# Side-chain changes in a nanobody against a bacterial plasmid stabilization protein

The target was a bacterial plasmid stabilization protein: MNSSENSTYKVQLLAQPRSYLKRVDRATQKRIATAIEAISANPVSGPNIKPLRGFTQKYRYRVGDIRIIYNVKIEERLIIIEVIGPRGDVYKK

The starting binder was a nanobody (VHH) of 115 residues: QLQLVESGGGLVQAGGSMRLSCAASRNILFITMGWHRQAPGKQRELVAKISGAYINYADSVKGRFTISRDNTKNTVYLQMNSLKVEDTAVYYCAAYDLLDNQTYWGQGTQVTVSS

This is the structural model for those sequences.
């Protein structure tokens, strides 16, 4: 049985995701937590994952009308969650 | 800002079992929880950690210890089976909070395994 520490990525959240999570209700927090767990296990492929056009190692994870934008640092096995928010808001920057 | 309270320690005979609990003062949705232990004269070492469905164990406890959590009670558990005298230590609950990037520690609970 493989150790889960060898198959998962460490996750860090930037300031906007931390602030967003403090503002949303508990049900939304649970959905996003489940998504972050899924991202940490398999960050580059899956039904809710798409690479962002024009970027290397940036992806978007879909949770209903919410998008999670993250960077995957493969060598460090690190995921940086850069933006979380409604679809219309996350692509403005 | 996050408080952790361990419970469940005590004296147990070798070969026995014990369950530790760690209650957090708020929800643990974005928190990696774990157990560390420190034996007399030794450095504190990781025993087990859990982040969502993802679990890691120290080699010395694999197959004997099980970590789990109950998000509705904001509590993480360490089930310790087949205890050995060398498992004697103070066990500390630890939490890494993604929302503030800080590590929090409990006060520790003594586990003593006698022959």
């Amino acid at each position: 049985m493989n150790s889960s520490e060898n198959s998962t990525y460490k996750v860090q959240l930037l300031a906007q995701p931390r602030s967003y999570l403090k503002r949303v209700d508990r049900a939304t927090q649970k959905r996003i937590a489940t998504a972050i767990e899924a991202i940490s296990a398999n960050p580059v492929s899956g039904p809710n994952i798409k690479p962002l056009r024009g970027f290397t190692q940036k992806y978007r994870y879909r949770v209903g009308d919410i998008r999670i934008i993250y960077n995957v640092k493969i060598e460090e096995r690190l995921i940086i969650i850069e933006v979380i928010g409604p679809r219309g808001d996350v692509y403005k920057k | 800002q996050l408080q952790l309270v361990e419970s469940g320690g005590g004296l147990v005979q070798a070969g026995g079992s014990m369950r530790l609990s760690c209650a957090a003062s708020r929800n643990i949705l974005f928190i990696t929880m774990g157990w560390h232990r420190q034996a007399p004269g030794k450095q504190r070492e990781l025993v087990a950690k859990i982040s969502g469905a993802y679990i890691n164990y120290a080699d010395s406890v694999k197959g004997r210890f099980t970590i789990s959590r109950d998000n509705t009670k904001n509590t993480v558990y360490l089930q310790m089976n087949s205890l050995k005298v060398e498992d004697t230590a103070v066990y500390y609950c630890a939490a890494y909070d993604l929302l503030d990037n800080q590590t929090y520690w409990g006060q520790g609970t003594q586990v003593t395994v006698s022959s």

Residues are numbered sequentially along each chain, without an antibody numbering scheme. The site on the target included a helical surface, where nonpolar Leu21, Ile32, Ala33 and Ile36 lay among Arg18, Lys22, Arg26, Gln29, Lys30 and Glu37. It also took in loop residues Thr8 and Tyr9 and strand residues Lys10, Val11 and Leu13.

The starting binder used all three of its binding loops. Asn27, Leu29 and Phe30 in CDR1 rested on the helical surface, and Tyr54 in CDR2 lay against target Glu37 and Ala41. In CDR3, Leu98 met target Val11 and Leu13, while Leu99 met target Arg18 and Leu21.

All structures and outcomes here were computed, and none was measured. Each design was made from, and compared with, the best one so far, called the incumbent.

1. Predicted binding with serine in place of Asn56 was about the same. This CDR2 asparagine had only grazed target Glu5, and serine found no lasting partner. The binder shifted and its Tyr54 left target Glu37 and Ala41 at no evident cost, which suggested that those contacts counted for little. The starting design remained the incumbent.

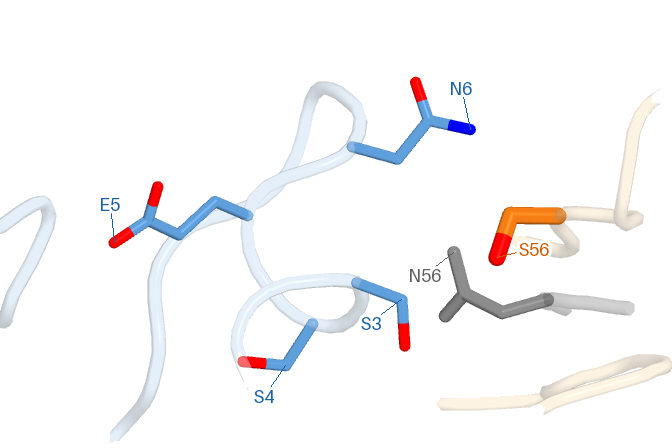
Serine in place of Asn56, with the old side chain gray, the new one orange, and target Ser3, Ser4, Glu5 and Asn6 blue. Throughout, dashed lines are the polar contacts of just the one model drawn; a bond that most other predictions lack is treated as absent in the text.

2. Glutamine in place of Phe30, together with lysine in place of Ala53, greatly weakened the predicted interaction. Phe30 had nestled among target Leu21, Gln29, Ile32, Ala33 and Ile36, whereas Ala53 in CDR2 had hardly reached target Glu37. The new design could not be placed reliably on the target and was dropped. Putting a polar amide on a largely nonpolar patch was a likely cause, although the two changes were not separated.

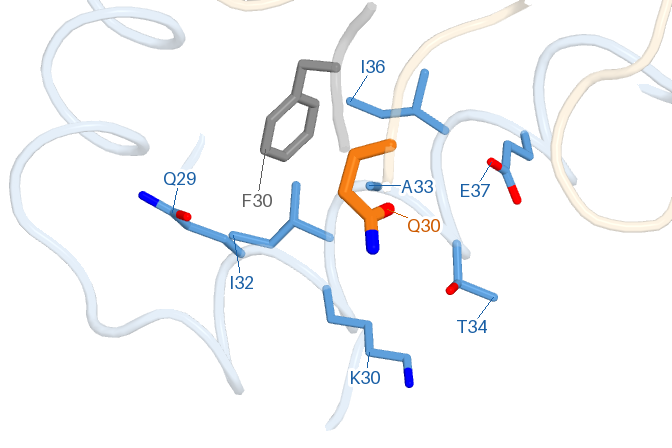
Glutamine in place of Phe30, with target residues including Gln29, Ile32, Ala33 and Ile36.

3. When histidine was put in place of Asn56, predicted binding stayed roughly flat. The faint contact with target Glu5 disappeared, as did the packing of binder Tyr54 on target Glu37. Neither a small hydroxyl nor an imidazole ring had found a steady partner here, so position 56 seemed peripheral. The incumbent stood.

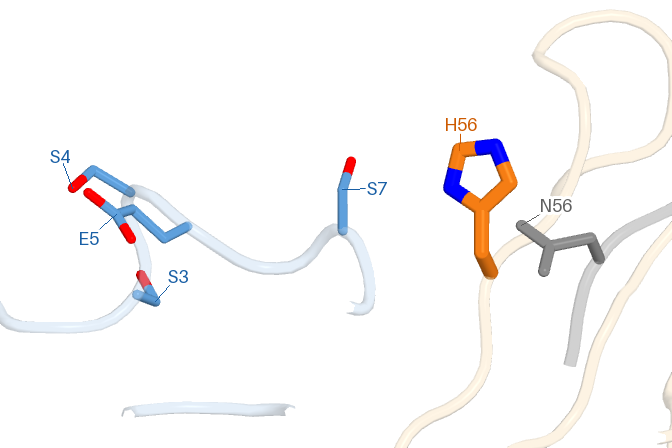
Histidine in place of Asn56, with target Ser3, Ser4, Glu5 and Ser7.

4. For serine in place of Tyr54, the computed verdict was roughly neutral for binding. The tyrosine had lain against target Glu37 and Ala41, while serine touched target Thr8 and hydrogen-bonded to it. In this pose, a small polar contact apparently made up for the lost ring. The change was not carried forward.

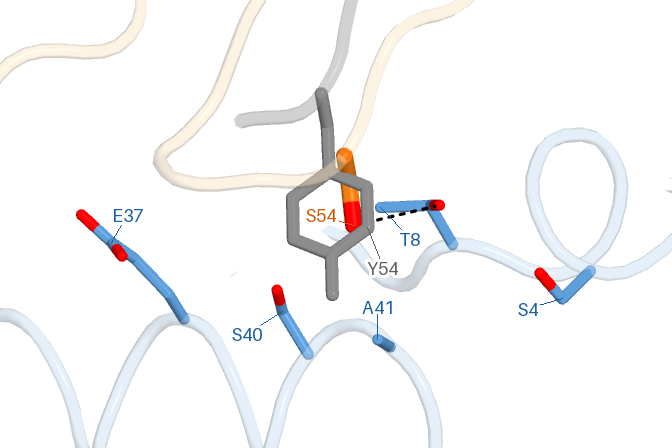
Serine in place of Tyr54, with target Ser4, Thr8, Glu37, Ser40 and Ala41.

5. With alanine in place of Gly52 and methionine in place of Asn56, predicted binding was weaker. Gly52 had brushed target Glu37, and alanine added only a light touch on target Ala33. Methionine held no steady contact, and binder Tyr54 came away from target Glu37 and Ala41. That same loss had been harmless in design 1, so the contacts did not explain the decline. Neither CDR2 change was kept.

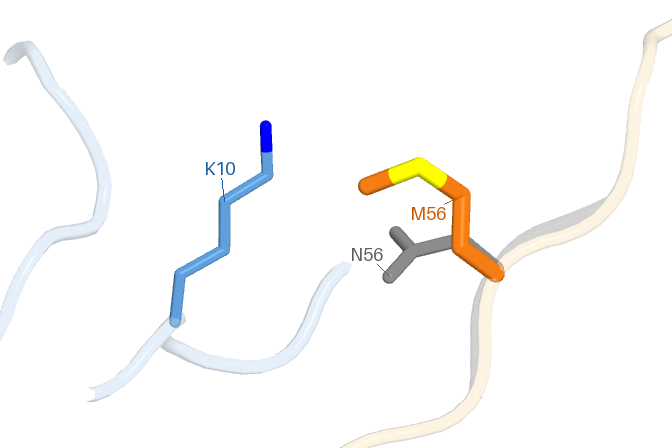
Methionine in place of Asn56, with target Lys10 and the old binder laid onto the new pose.

6. Glutamine in place of Ser51 strengthened the predicted interaction. The serine had made no stable contact, but the longer glutamine reached from CDR2 to hydrogen-bond with the backbone of target Val11. An amide suits an exposed strand backbone because it can both donate and accept hydrogen bonds. The pose shifted too, moving binder Tyr54 from target Glu37 and Ala41 onto target Tyr9 and Lys10, which may have contributed. This design became the incumbent.

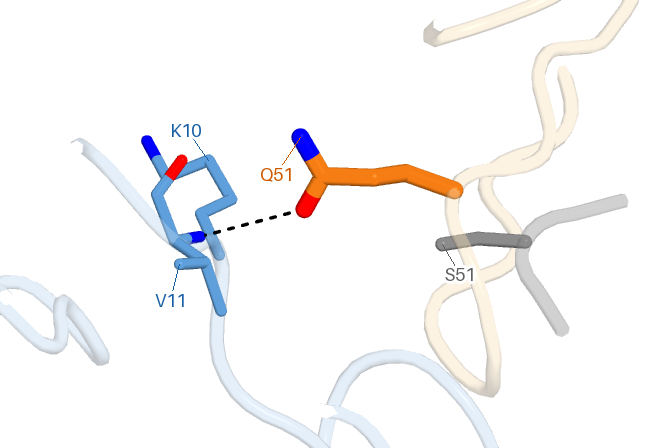
Glutamine in place of Ser51, with target Lys10 and Val11.

7. When tyrosine was put in place of Phe30, predicted binding fell sharply. In the incumbent, the phenyl ring sat against target Leu21, Gln29 and Ala33, and with one hydroxyl added, no dependable pose emerged. The patch probably lacked either the room or a hydrogen-bond partner for that group. Phe30 stayed.

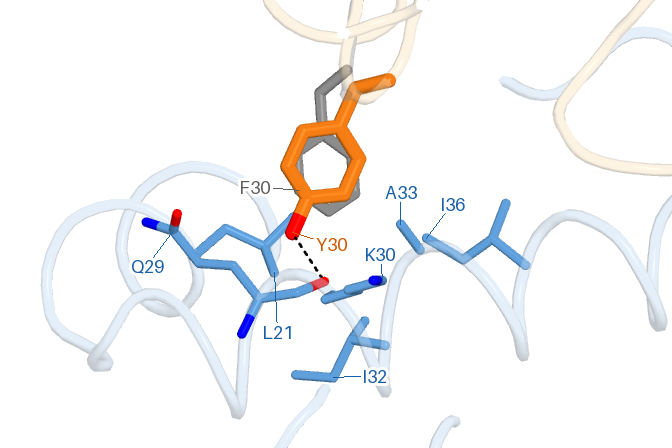
Tyrosine in place of Phe30, with target residues including Leu21, Gln29, Ile32 and Ala33.

8. Serine in place of Tyr54, now alongside Gln51, was predicted to be strongly destabilizing for binding. The tyrosine had spread across target Thr8, Tyr9 and Lys10, whereas serine scarcely reached Thr8. The binder shifted, and new packing of its Phe30 on target Ile36 did not compensate. The same change had been neutral in design 4, so the ring seemed to matter once it lay beside the strand. Tyr54 was retained.

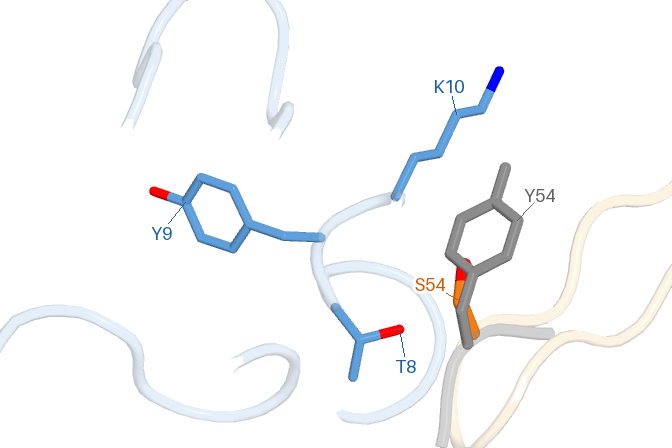
Serine in place of Tyr54, with target Thr8, Tyr9 and Lys10.

9. With lysine in place of Leu29 and proline in place of Leu98, modelled binding was far weaker. Leu29 had leaned on target Gln29, Lys30 and Ala33, while Leu98 had only skimmed target Val11, Leu13 and Arg18. No trustworthy pose was found. Lysine may have been repelled by target Lys30, or proline may have bent CDR3, but the pairing left the cause open. Both were discarded.

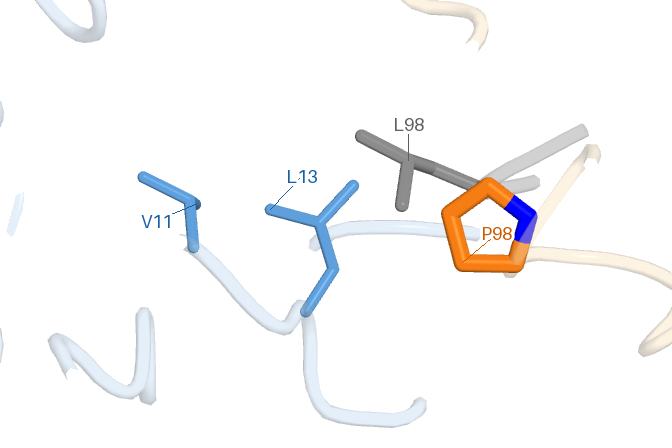
Proline in place of Leu98, with target Val11 and Leu13 and the variant laid onto the earlier design's pose.

10. Glutamine in place of Leu99 greatly weakened the modelled interaction. This CDR3 leucine had fitted against target Arg18, Leu21 and Lys22, with a backbone hydrogen bond to Lys22. With glutamine, the binder's placement became uncertain. Target Leu21 and the hydrocarbon stems of the two basic residues offered a nonpolar surface, which probably suited leucine better than an amide. The incumbent kept Leu99.

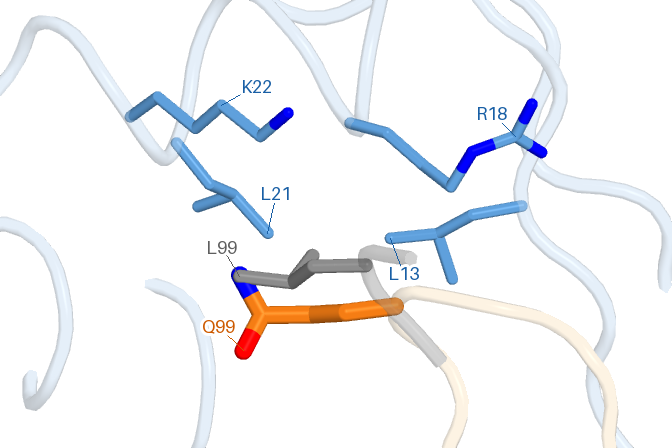
Glutamine in place of Leu99, with target Leu13, Arg18, Leu21 and Lys22.

11. When serine in place of Tyr54 was combined with glutamine in place of Leu98, expected binding dropped steeply. Tyr54 had covered target Thr8, Tyr9 and Lys10, and Leu98 had lightly met target Val11, Leu13 and Arg18. The new complex was too uncertain for its contacts to be read. Serine alone had been very costly in design 8, so this result said little about Gln98. Neither change was adopted.

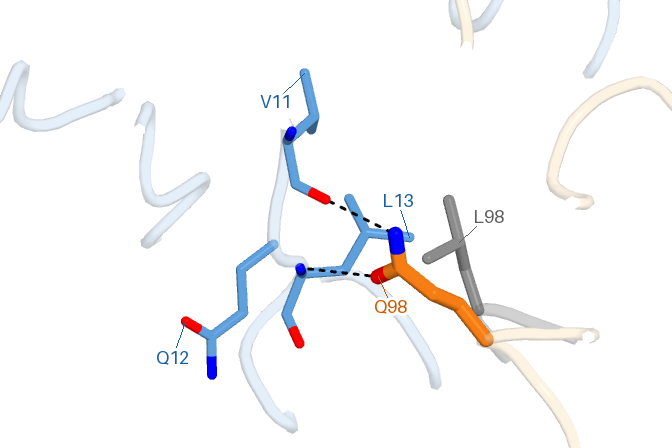
Glutamine in place of Leu98, with target Val11, Gln12 and Leu13.

12. For methionine in place of Ile31 together with lysine in place of Gln102, the computed verdict was stabilizing for binding. Neither position 31 in CDR1 nor position 102 in CDR3 touched the target consistently, before or after, so the contacts did not explain the gain. An effect on loop shape was possible, but neither change could be credited alone. Both joined Gln51 in the new incumbent.

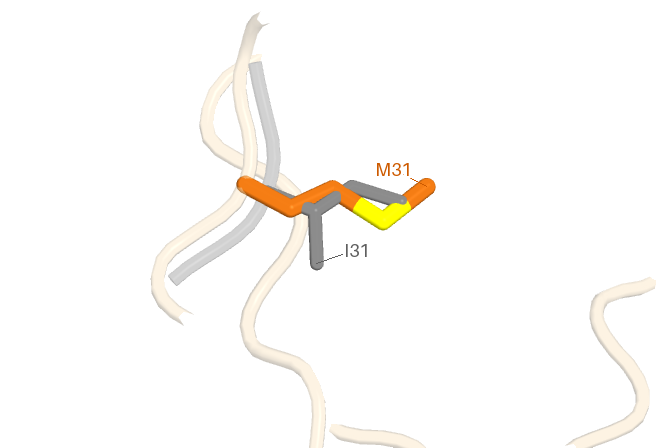
Methionine in place of Ile31, with no target residue close enough to be drawn.

13. With asparagine in place of Leu29 and valine in place of Tyr54, predicted binding was much weaker. Leu29 had rested on target Gln29, Lys30 and Ala33, and Tyr54 on target Tyr9 and Lys10. The design yielded no reliable pose. Asparagine is more polar than leucine, and valine lacks a ring's reach, so either could have undermined the packing. The incumbent held.

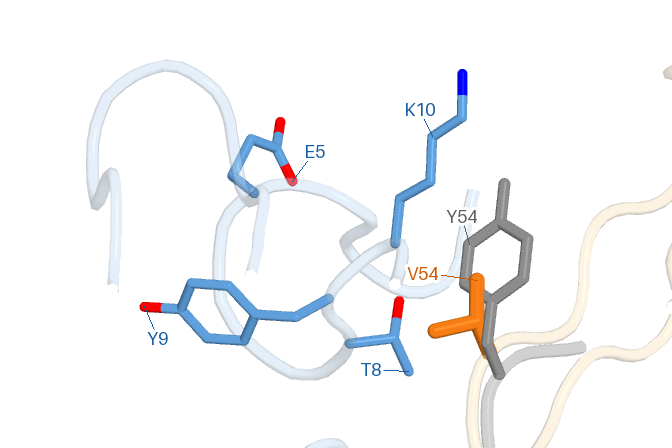
Valine in place of Tyr54, with target Glu5, Thr8, Tyr9 and Lys10.

14. Serine in place of Tyr54, this time with Met31 and Lys102 also present, severely weakened the predicted interaction. Serine sat against target Thr8 and formed hydrogen bonds to it, including through the backbone. However, the ring's packing on target Tyr9 and Lys10 was gone, and binder Leu99 lost its packing on target Arg18. The added hydrogen bonds apparently could not replace those surfaces, and the change was set aside.

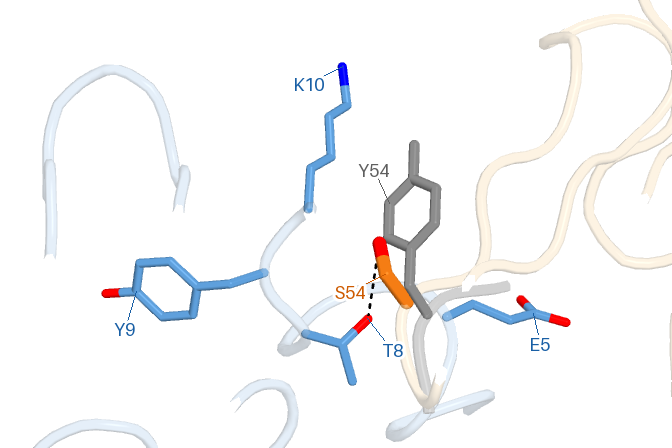
Serine in place of Tyr54, with target Glu5, Thr8, Tyr9 and Lys10.

15. When leucine was put in place of Gln51 and threonine in place of Tyr54, computed binding went far down. Gln51 had touched target Val11 and hydrogen-bonded to its backbone, while Tyr54 lay on target Tyr9 and Lys10. The altered binder could not be positioned with confidence. A leucine side chain cannot form that bond and threonine has no ring, so both CDR2 footholds were plausibly lost, though their shares were unknown. The pair was dropped.

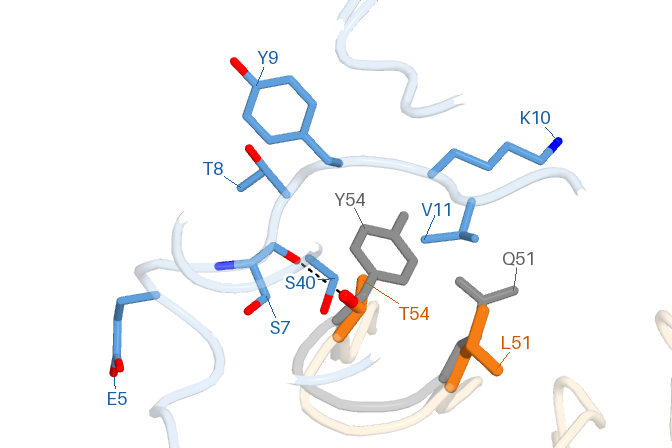
Leucine in place of Gln51 and threonine in place of Tyr54, with target residues including Thr8, Tyr9, Lys10 and Val11.

16. Phenylalanine in place of Tyr54 was predicted to be about neutral for binding. It lay against target Tyr9 and Lys10 just as tyrosine had. Set beside the serine designs, this suggested that the aromatic ring did the work in this pose and that the hydroxyl was dispensable. The incumbent kept its tyrosine.

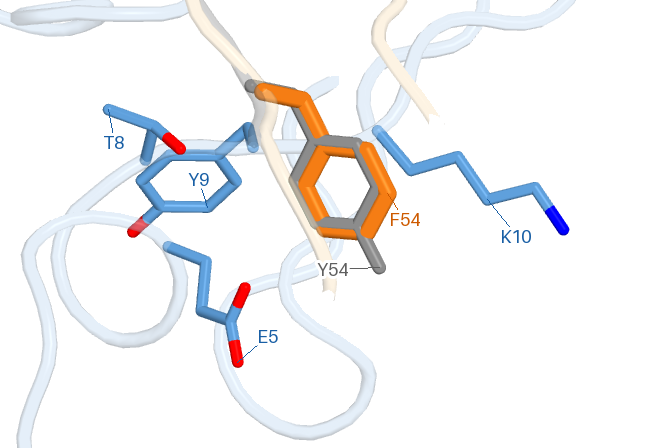
Phenylalanine in place of Tyr54, with target Glu5, Thr8, Tyr9 and Lys10.

17. Modelled binding with tryptophan in place of Leu99 was far weaker. Like leucine, tryptophan contacted target Leu21, but it packed on Lys22 instead of Arg18, and its backbone hydrogen bond moved from target Lys22 to Arg18. The binder shifted, its Gln51 lost hold of target Val11, and its Tyr54 again met target Glu37 and Ala41. A new hydrogen bond from binder Tyr96 to the Val11 backbone did not make up the loss. The bulky indole probably forced a poorer overall fit, and Leu99 stayed.

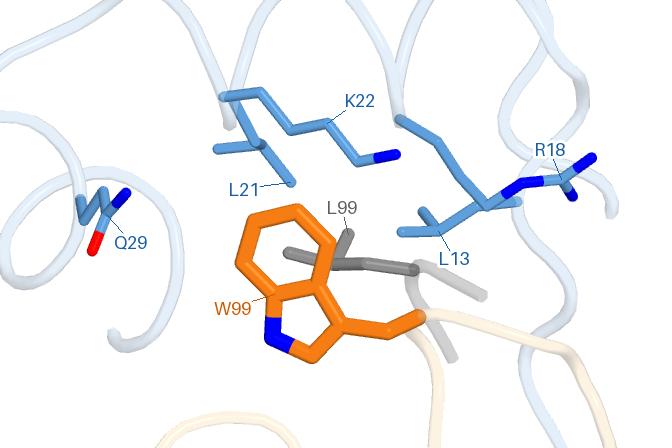
Tryptophan in place of Leu99, with target Leu13, Arg18, Leu21, Lys22 and Gln29.

18. Leucine in place of Asn101 strengthened the predicted interaction. The CDR3 asparagine had only brushed target Arg18, whereas leucine packed against it, plausibly along the nonpolar part of the arginine side chain. That gain seemed to outweigh the loss of packing between binder Leu98 and target Leu13. The change was carried forward.

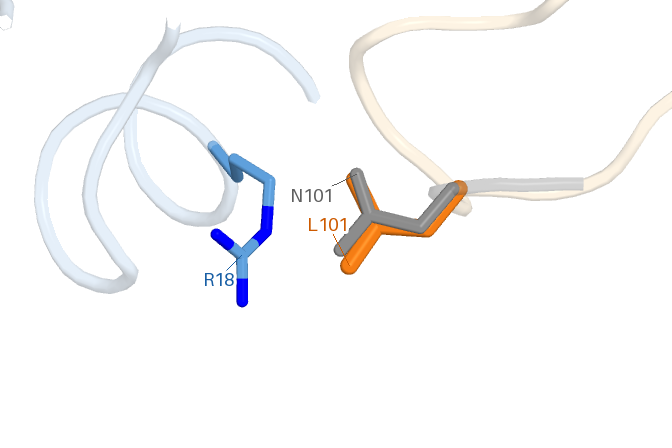
Leucine in place of Asn101, with target Arg18.

Design 18 was the best overall, with a confidently modelled interface and far better predicted binding than the start. It carried methionine in place of Ile31, glutamine in place of Ser51, leucine in place of Asn101 and lysine in place of Gln102.

Its sequence was: QLQLVESGGGLVQAGGSMRLSCAASRNILFMTMGWHRQAPGKQRELVAKIQGAYINYADSVKGRFTISRDNTKNTVYLQMNSLKVEDTAVYYCAAYDLLDLKTYWGQGTQVTVSS

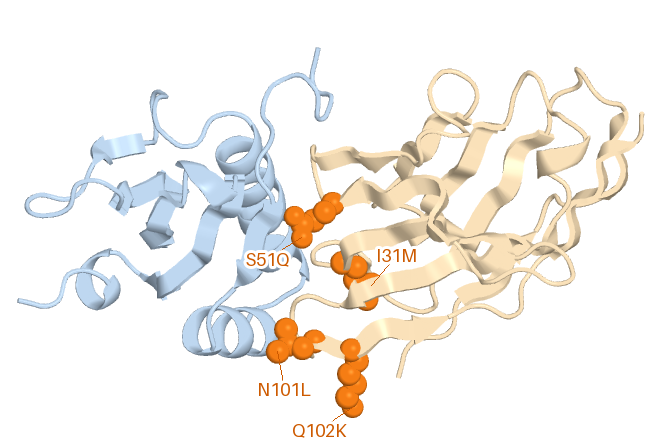
The whole final complex, with the target pale blue, the binder pale orange, and the side chains that differ from the start as orange spheres.

On this target's helical surface, the predictions favored nonpolar side chains of well-matched size. Binder Phe30 lay against target Leu21, Gln29, Ile32 and Ala33, binder Leu99 against target Arg18, Leu21 and Lys22, and binder Leu101 against target Arg18. Binder Leu29 covered target Gln29, Lys30 and Ala33, although it was never changed alone. Binder Asn27 hydrogen-bonded to target Gln29, but its importance went untested.

Along the strand, the predictions favored glutamine at binder position 51, reaching the backbone of target Val11. With it, they favored an aromatic ring at position 54, either tyrosine or phenylalanine, beside target Lys10. Binder Met31 and Lys102 helped as a pair without steady contact, while the changes tried at position 56 offered no gain.

The predictions argued against added polarity at binder position 30, a polar or much bulkier side chain at 99, and a small side chain at 54 once Gln51 was present. They also favored rechecking a tolerated change whenever the pose moved, since the same side chain could then face a different part of the target.